Substitutions in a nanobody designed against a Francisella tularensis S4 domain-containing protein

Target sequence: SNRFHQNIIMHPKEAGKRIDVAINEHFEHFSRAQIQKWLKEGSITVNGRATKTKHIVLGDEEVEINIDLLPTNVLIDEDINLKINFEDDDIIVIDKPVNM

Starting nanobody: QVQLVESGGRLVQTGGSLRLSCAASGDISSIELMGWFRQAPGKEREFVAAIDWEDGEPYYADSVAGRFTISRDNAKNTVALQMNSLKPEDTAIYYCAAMDEDSYFGDDGYWGQGTQVTVSS

Modelled complex:
Amino acid sequence: SNRFHQNIIMHPKEAGKRIDVAINEHFEHFSRAQIQKWLKEGSITVNGRATKTKHIVLGDEEVEINIDLLPTNVLIDEDINLKINFEDDDIIVIDKPVNM
Amino acid sequence: QVQLVESGGRLVQTGGSLRLSCAASGDISSIELMGWFRQAPGKEREFVAAIDWEDGEPYYADSVAGRFTISRDNAKNTVALQMNSLKPEDTAIYYCAAMDEDSYFGDDGYWGQGTQVTVSS
């Protein structure tokens, strides 16, 4: 399964940051745009509730991330430097993955 | 570019009240949040309060909740911080800050020059 499920607790030192920025600092491999999408759709919750992307962290909030990730087929095998302009979609649209 | 100008900092006695004001000008149509941070001597800058510019939802640090009130005046593009029941630990330089969708703490945000608040015992 490609489900990503994590819980994190915001530290009081993070107080004053936008929630989307604070989450992105904990998970640098996701884009901020993806985090914003997940917050808006409720796939990321703060203290068990959906919240707006500009919610201000106060500290000690429980953030739950429960998302389905696309398979790593958006990554091309290690021997092929794929030159696809997939950053337009942030998802590689190769429907025939080259899983090595 | 957004310019922020604070006013209202001064010396007050413990238990006193003080109102800070911050006026925003320039390219303000993209502002999503405005608020206040403070920095005491020898300490790191810390969050005090913020207000969502669109819906007016306020946020307060635990240390000031119940004593400070943030408010906005959309017609004048200002935010105010009413500070009641002041304590010596509230002594700090208070900075107005504004954030748009892409803003971060530090050099990426919009900051005023700061206004000194001193609470004497």

The site on this S4 domain-containing protein is rich in positive charge, and the nanobody meets it with acidic residues. Binder E32 in CDR1 forms a salt bridge with target R18, while binder D52, E54, D55 and E57 in CDR2 pair with target K52 and K54. Binder L33, Y59 and framework F47 gather around target I56, and binder Y104 in CDR3 rests on target V21 and R32.

All structures and binding outcomes described here are computational predictions, not measurements. Residues are numbered sequentially along each chain, without an antibody numbering scheme. Every substitution is in the binder, and each step is made on and compared with the incumbent, the best design so far.

Step 1 introduces M99→E and D100→T in CDR3, and the calculation favors the pair. Binder M99 only grazes target G16 and R18, whereas E99 packs against R18. Binder T100 gives up the aspartate's marginal contact with that arginine, and binder E101 loses a backbone hydrogen bond to target R32. An acid better placed beside the arginine may account for the gain, though neither substitution is tested alone. This design becomes the incumbent.

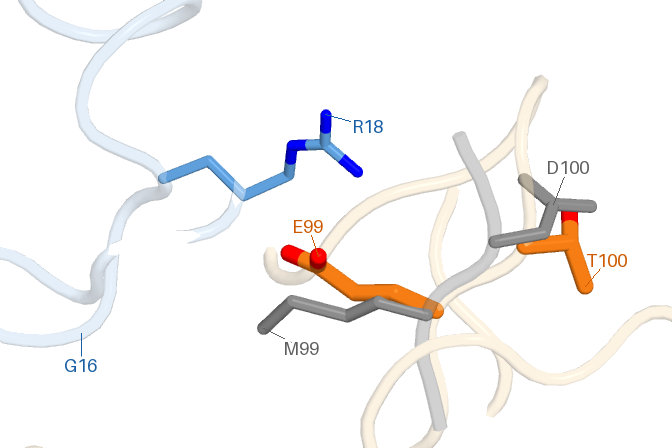
M99→E and D100→T near target G16 and R18, with old side chains in gray, new ones in orange and target residues in blue. Only one of the repeated predictions is pictured each time, with dashes for its possible hydrogen bonds; the text follows the consensus of the predictions, so the two can differ.

Step 2, L33→F with D52→T, underperforms badly in silico and yields no reliable binding pose. In the incumbent, binder L33 lies against target R18 and I56, and binder D52 forms salt bridges with target K52 and K54. The ring may crowd the leucine's space, and threonine offers the lysines no charge.

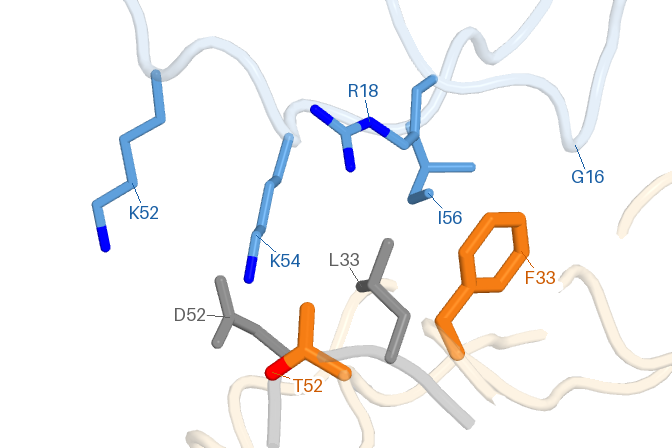
L33→F and D52→T with target G16, R18, K52, K54 and I56.

Step 3 pairs E32→I with Y104→Q and is strongly disfavored. The complex cannot be placed with confidence. Isoleucine cannot maintain the salt bridge to target R18, and glutamine lacks the ring that covers target V21, so either could be responsible.

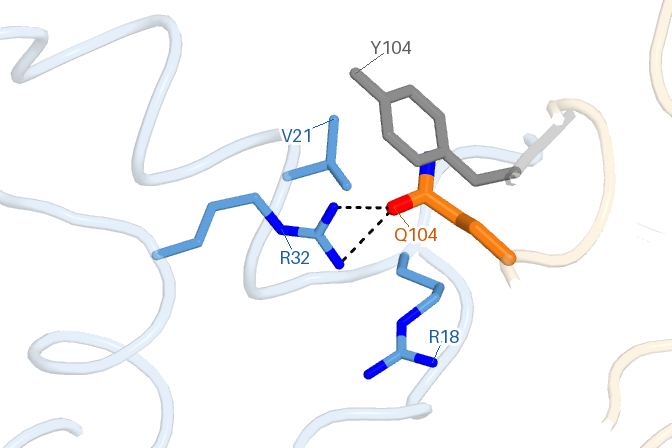
Y104→Q with target R18, V21 and R32.

In step 4, E32→V, E57→L, Y59→V and F105→W together fall far below the incumbent in silico. The salt bridges from binder positions 32 and 57 to target R18 and K52 disappear. Binder V59 packs on target I56 and L58 but leaves H55. Binder W105 improves on the phenylalanine's glancing contact, packing on target I56 and hydrogen bonding to the G16 backbone, yet this apparently cannot offset the losses.

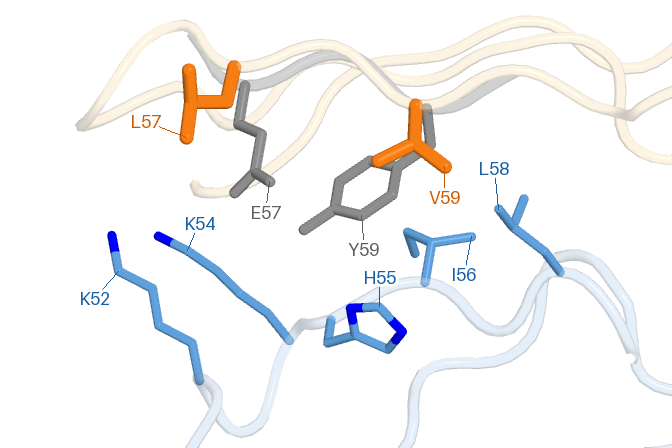
Y59→V and E57→L with target K52, K54, H55, I56 and L58.

Step 5 combines L33→P, E99→L, Y104→R and F105→L, which the calculation disfavors by a wide margin. Binder P33 keeps target I56 but not R18, and binder L99 shifts from target R18 to K17. Binder R104 merely brushes target V21 and R32, where like charges may repel, and binder L105 has no lasting contact. Binder E32 gains a salt bridge to target K54, but packing is thinner overall.

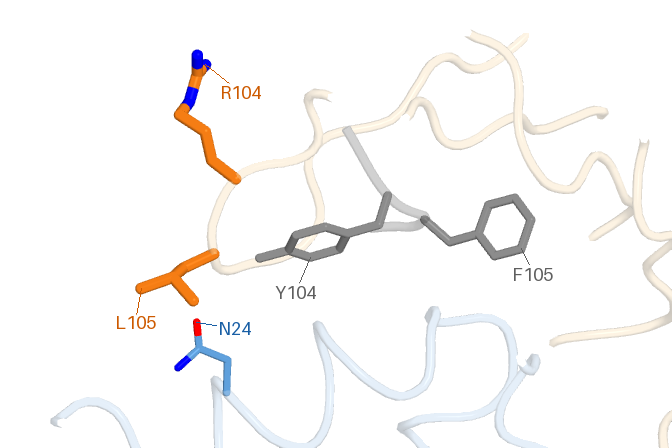
Y104→R and F105→L near target N24, with the old binder superimposed on the new pose.

Step 6 makes D52→T and F105→Y, and the result underperforms severely, without a dependable pose. The added hydroxyl alters a residue that only skims target G16 and I56, while the threonine removes a charge paired with target K52 and K54. The latter seems the likelier cause.

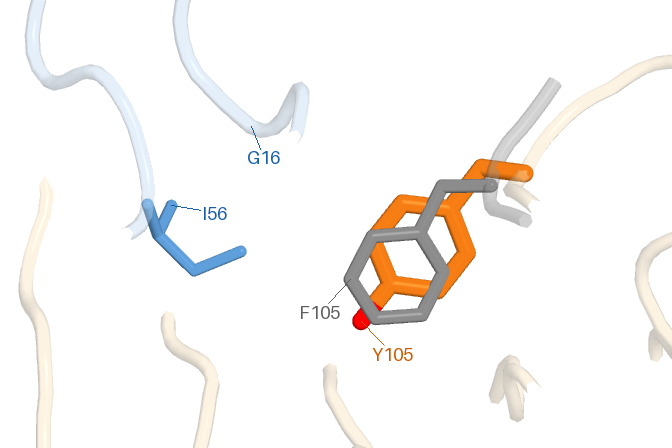
F105→Y near target G16 and I56, with the variant superimposed on the incumbent's pose.

Step 7, D52→Q alone, is heavily disfavored. Glutamine hydrogen bonds to the backbone of target K54, but the aspartate's salt bridges to target K52 and K54 are gone, and binder E54 also loses its pairing with target K54. This suggests that binder D52 organizes the surrounding charge network, a role that a longer, neutral side chain does not fill.

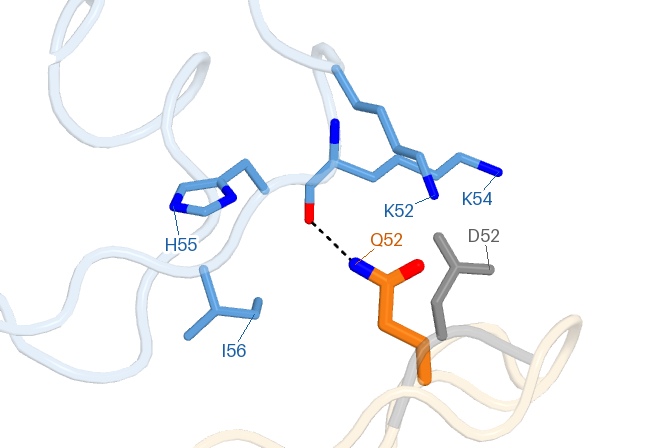
D52→Q with target K52, K54, H55 and I56.

With E32→R and Y104→F, step 8 underperforms by a large margin, and no trustworthy pose emerges. Phenylalanine retains the ring that meets target V21, whereas arginine puts a positive charge where an acid faced target R18 and K54. Repulsion is a plausible but unisolated explanation.

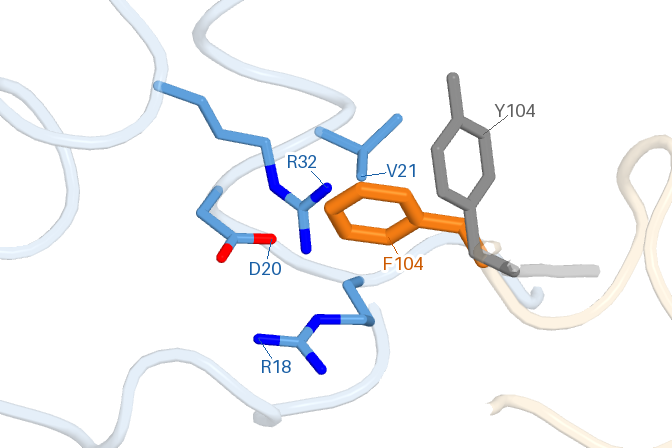
Y104→F near target R18, D20, V21 and R32, with the variant superimposed on the incumbent's pose.

Step 9 brings L33→V and D52→L, and the calculation disfavors it. The shorter binder V33 retains target I56 but no longer reaches R18, with which binder E99 now forms a salt bridge in place of packing. Binder L52 packs on target K54 and I56, while the salt bridges of binder positions 52 and 54 are lost. Nonpolar contact appears to replace the charge pairing only in part.

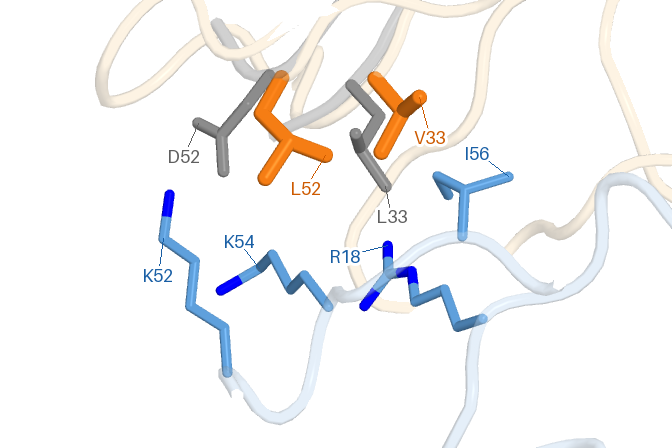
D52→L and L33→V with target R18, K52, K54 and I56.

Step 10 substitutes D52→E, Y59→W, E101→A and Y104→T, and it underperforms sharply in silico. Its pose is uncertain. Glutamate keeps the charge facing target K52 and K54 but lengthens the side chain, tryptophan adds bulk at target H55 and I56, and threonine removes the ring from target V21. Binder E101 has no stable contact to lose. No single cause can be assigned.

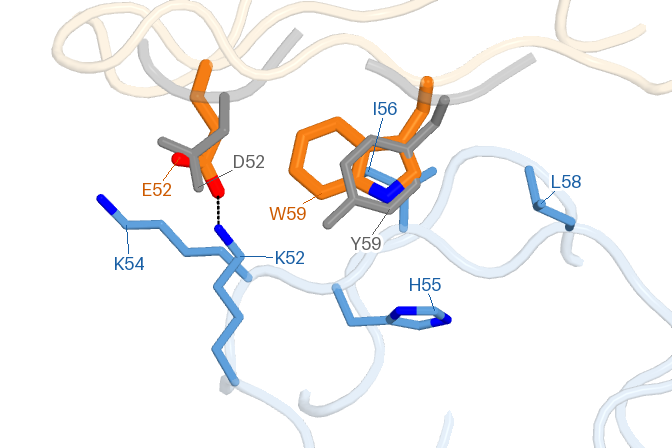
Y59→W and D52→E with target K52, K54, H55, I56 and L58.

In step 11, L33→D, D55→Y, E57→W and F105→R are strongly disfavored, with no credible pose. Aromatic rings replace acids that pair with target K52, and charged groups arrive beside the nonpolar target I56. Both kinds of change seem poorly matched to the surface.

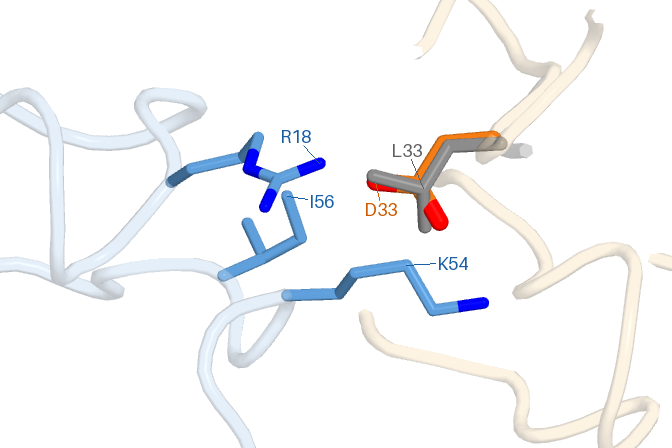
L33→D near target R18, K54 and I56, with the variant superimposed on the incumbent's pose.

Step 12 tests E32→Y, D55→Y, Y59→H and E99→L, and it underperforms greatly. The calculation settles on no firm arrangement. The variant strips acids from around target R18 and K52 and shrinks the ring against target H55 and I56, so weaker charge complementarity may contribute.

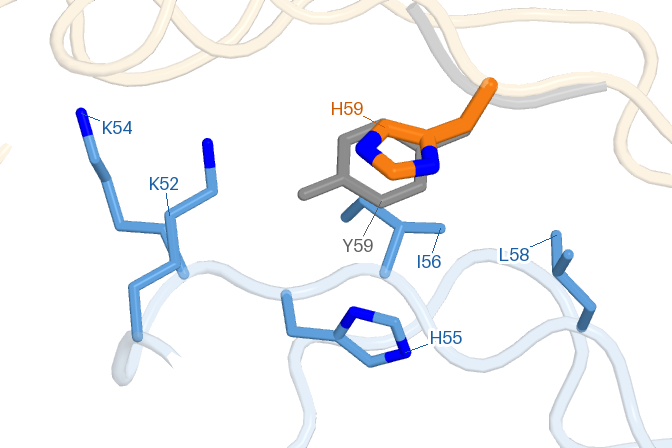
Y59→H near target K52, K54, H55, I56 and L58, with the variant superimposed on the incumbent's pose.

Step 13 joins E32→T to Y59→L and is disfavored by a large margin, again without a reliable pose. Threonine cannot form the salt bridge to target R18, and leucine lacks the flat face that tyrosine presents to target H55 and I56. Their effects cannot be separated.

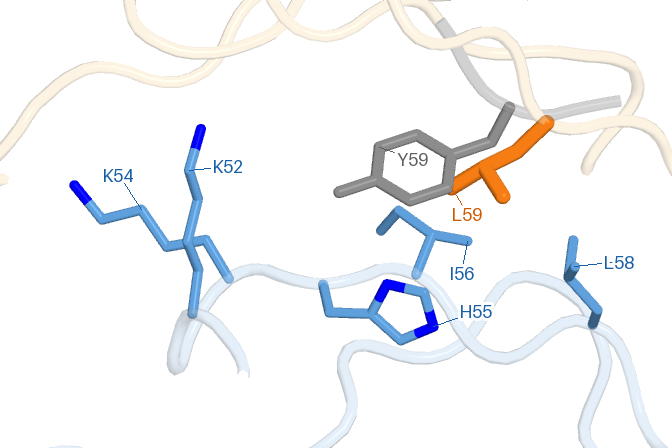
Y59→L with target K52, K54, H55, I56 and L58.

Step 14, L33→N alone, far outperforms the incumbent in silico. Asparagine gives up the leucine's packing on target R18 but keeps I56 and adds a hydrogen bond to the backbone of target K54. Binder E32 trades packing on that lysine for a backbone hydrogen bond, binder D52 now packs against it, and binder E101 regains its backbone bond to target R32. A small amide seems to satisfy the target backbone and help seat the neighboring residues. N33 is carried forward.

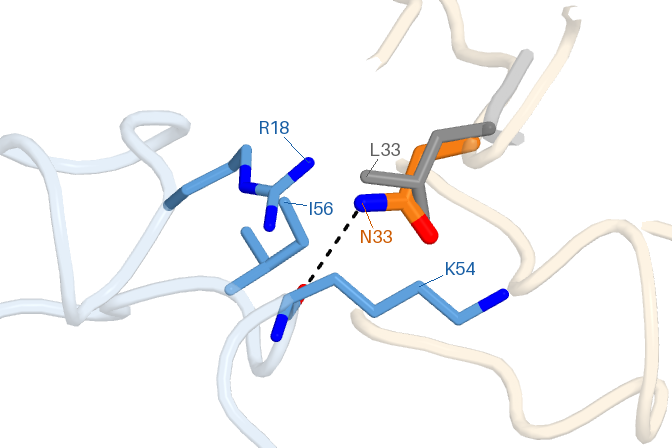
L33→N with target R18, K54 and I56.

Step 15 applies E32→Y and Y104→F, and the calculation disfavors the pair. Binder Y32 packs on target R18 and K54 but forfeits the salt bridge and backbone hydrogen bond. Binder F104 retains the tyrosine's packing, which now spans target R18, V21 and R32, but cannot hydrogen bond to that last arginine. Binder E99 gains a salt bridge to target R18, and binder T100 and E101 gain backbone bonds to it, apparently without making up the difference.

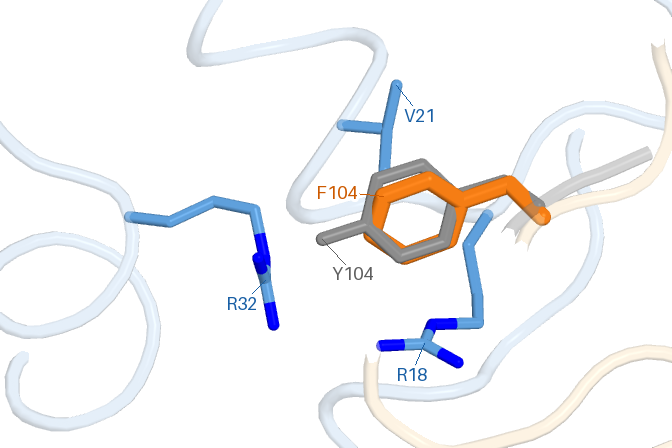
Y104→F with target R18, V21 and R32.

Step 16 combines E32→D, Y104→P, G106→Y and D107→G, and it outperforms the incumbent in silico. Binder D32 preserves the salt bridge to target R18 and packs on K54 in place of the backbone bond. Binder P104 keeps only target V21. Where glycine made no lasting contact, binder Y106 covers target A15, G16 and K17 and hydrogen bonds to the A15 backbone, while position 107 stays out of contact. Binder Y59 and E101 gain hydrogen bonds to target H55 and Q36, respectively. The newly covered loop is a plausible source of the gain, but no substitution is isolated. The whole set is carried forward.

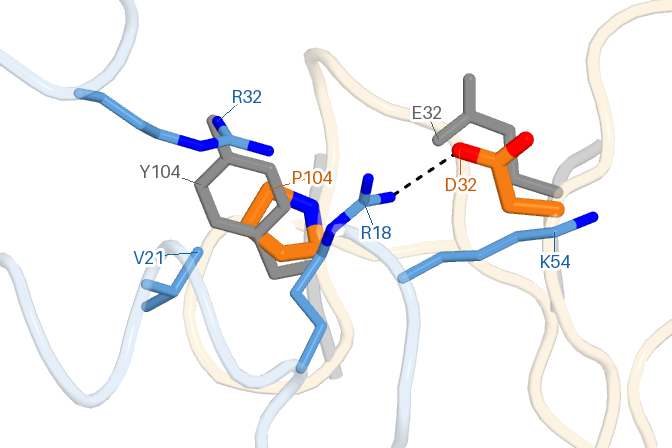
Y104→P and E32→D with target R18, V21, R32 and K54.

Step 17, E54→W with E99→Q, is strongly disfavored. Tryptophan loses the salt bridge to target K54 and scarcely meets it. Binder Q99 still packs on target R18 and adds a hydrogen bond to the G16 backbone, but binder Y59 loses its bond to target H55, and binder F105 and Y106 stop packing on target I56 and A15, respectively. Removing these acids may loosen the wider interface.

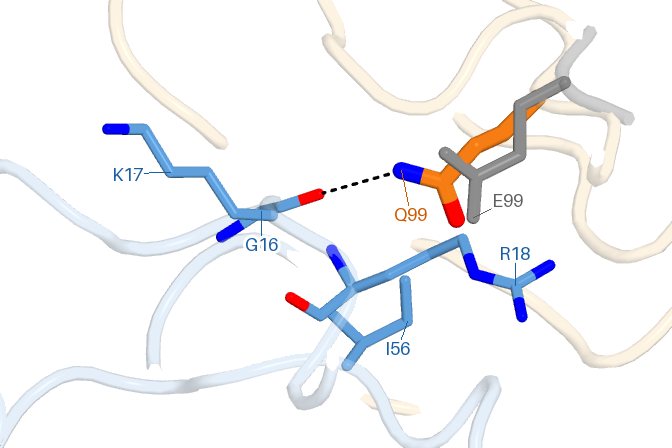
E99→Q with target G16, K17, R18 and I56.

Step 18, E99→L alone, underperforms by a wide margin in silico. Leucine makes only faint contact with target G16, R18 and I56. Binder Y59 loses its hydrogen bond to target H55, and binder P104 and F105 come away from target V21 and I56. Although the incumbent's glutamate forms no salt bridge, its charge and fit beside target R18 may hold CDR3 in place.

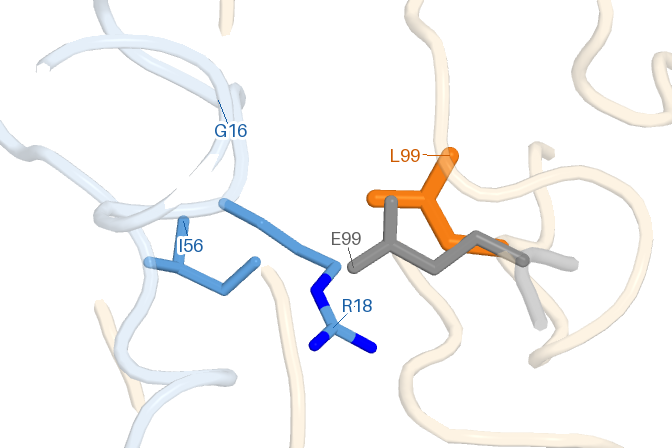
E99→L with target G16, R18 and I56.

The best design is that of step 16, which carries E32→D, L33→N, M99→E, D100→T, Y104→P, G106→Y and D107→G. It far outperforms the starting nanobody in silico, and its interface is predicted with confidence.

Final nanobody: QVQLVESGGRLVQTGGSLRLSCAASGDISSIDNMGWFRQAPGKEREFVAAIDWEDGEPYYADSVAGRFTISRDNAKNTVALQMNSLKPEDTAIYYCAAETEDSPFYGDGYWGQGTQVTVSS

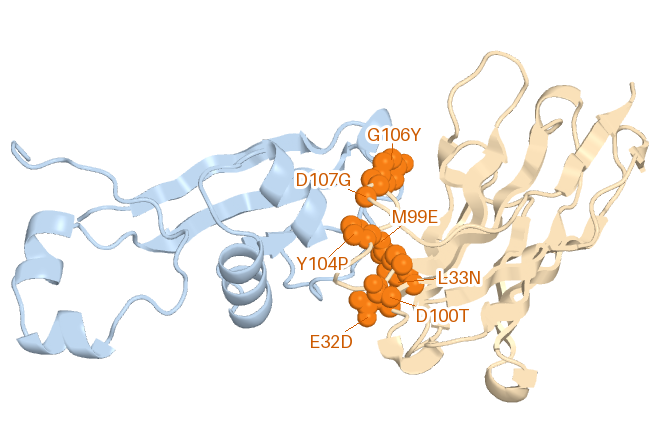
The final complex, with the target in pale blue, the binder in pale orange and side chains that differ from the start as orange spheres.

The predictions favor a binder that answers this target's basic residues with acids and covers the nonpolar patches between them. Single substitutions give the firmest support to aspartate at binder position 52, facing target K52 and K54, asparagine at 33, reaching the target K54 backbone, and glutamate at 99, beside target R18. Combined substitutions suggest keeping an acid at binder position 32 for target R18, and at 54, 55 and 57 for the lysines. In the favored design, binder F47, Y59 and F105 surround target I56, binder Y106 covers the target loop from A15 to K17, and binder E101 bonds to target R32 and Q36. Binder position 104 meets target V21 and can be proline in that setting. The calculations argue against exchanging the interface acids for neutral, aromatic or positive side chains, even when the replacement gains a contact of its own.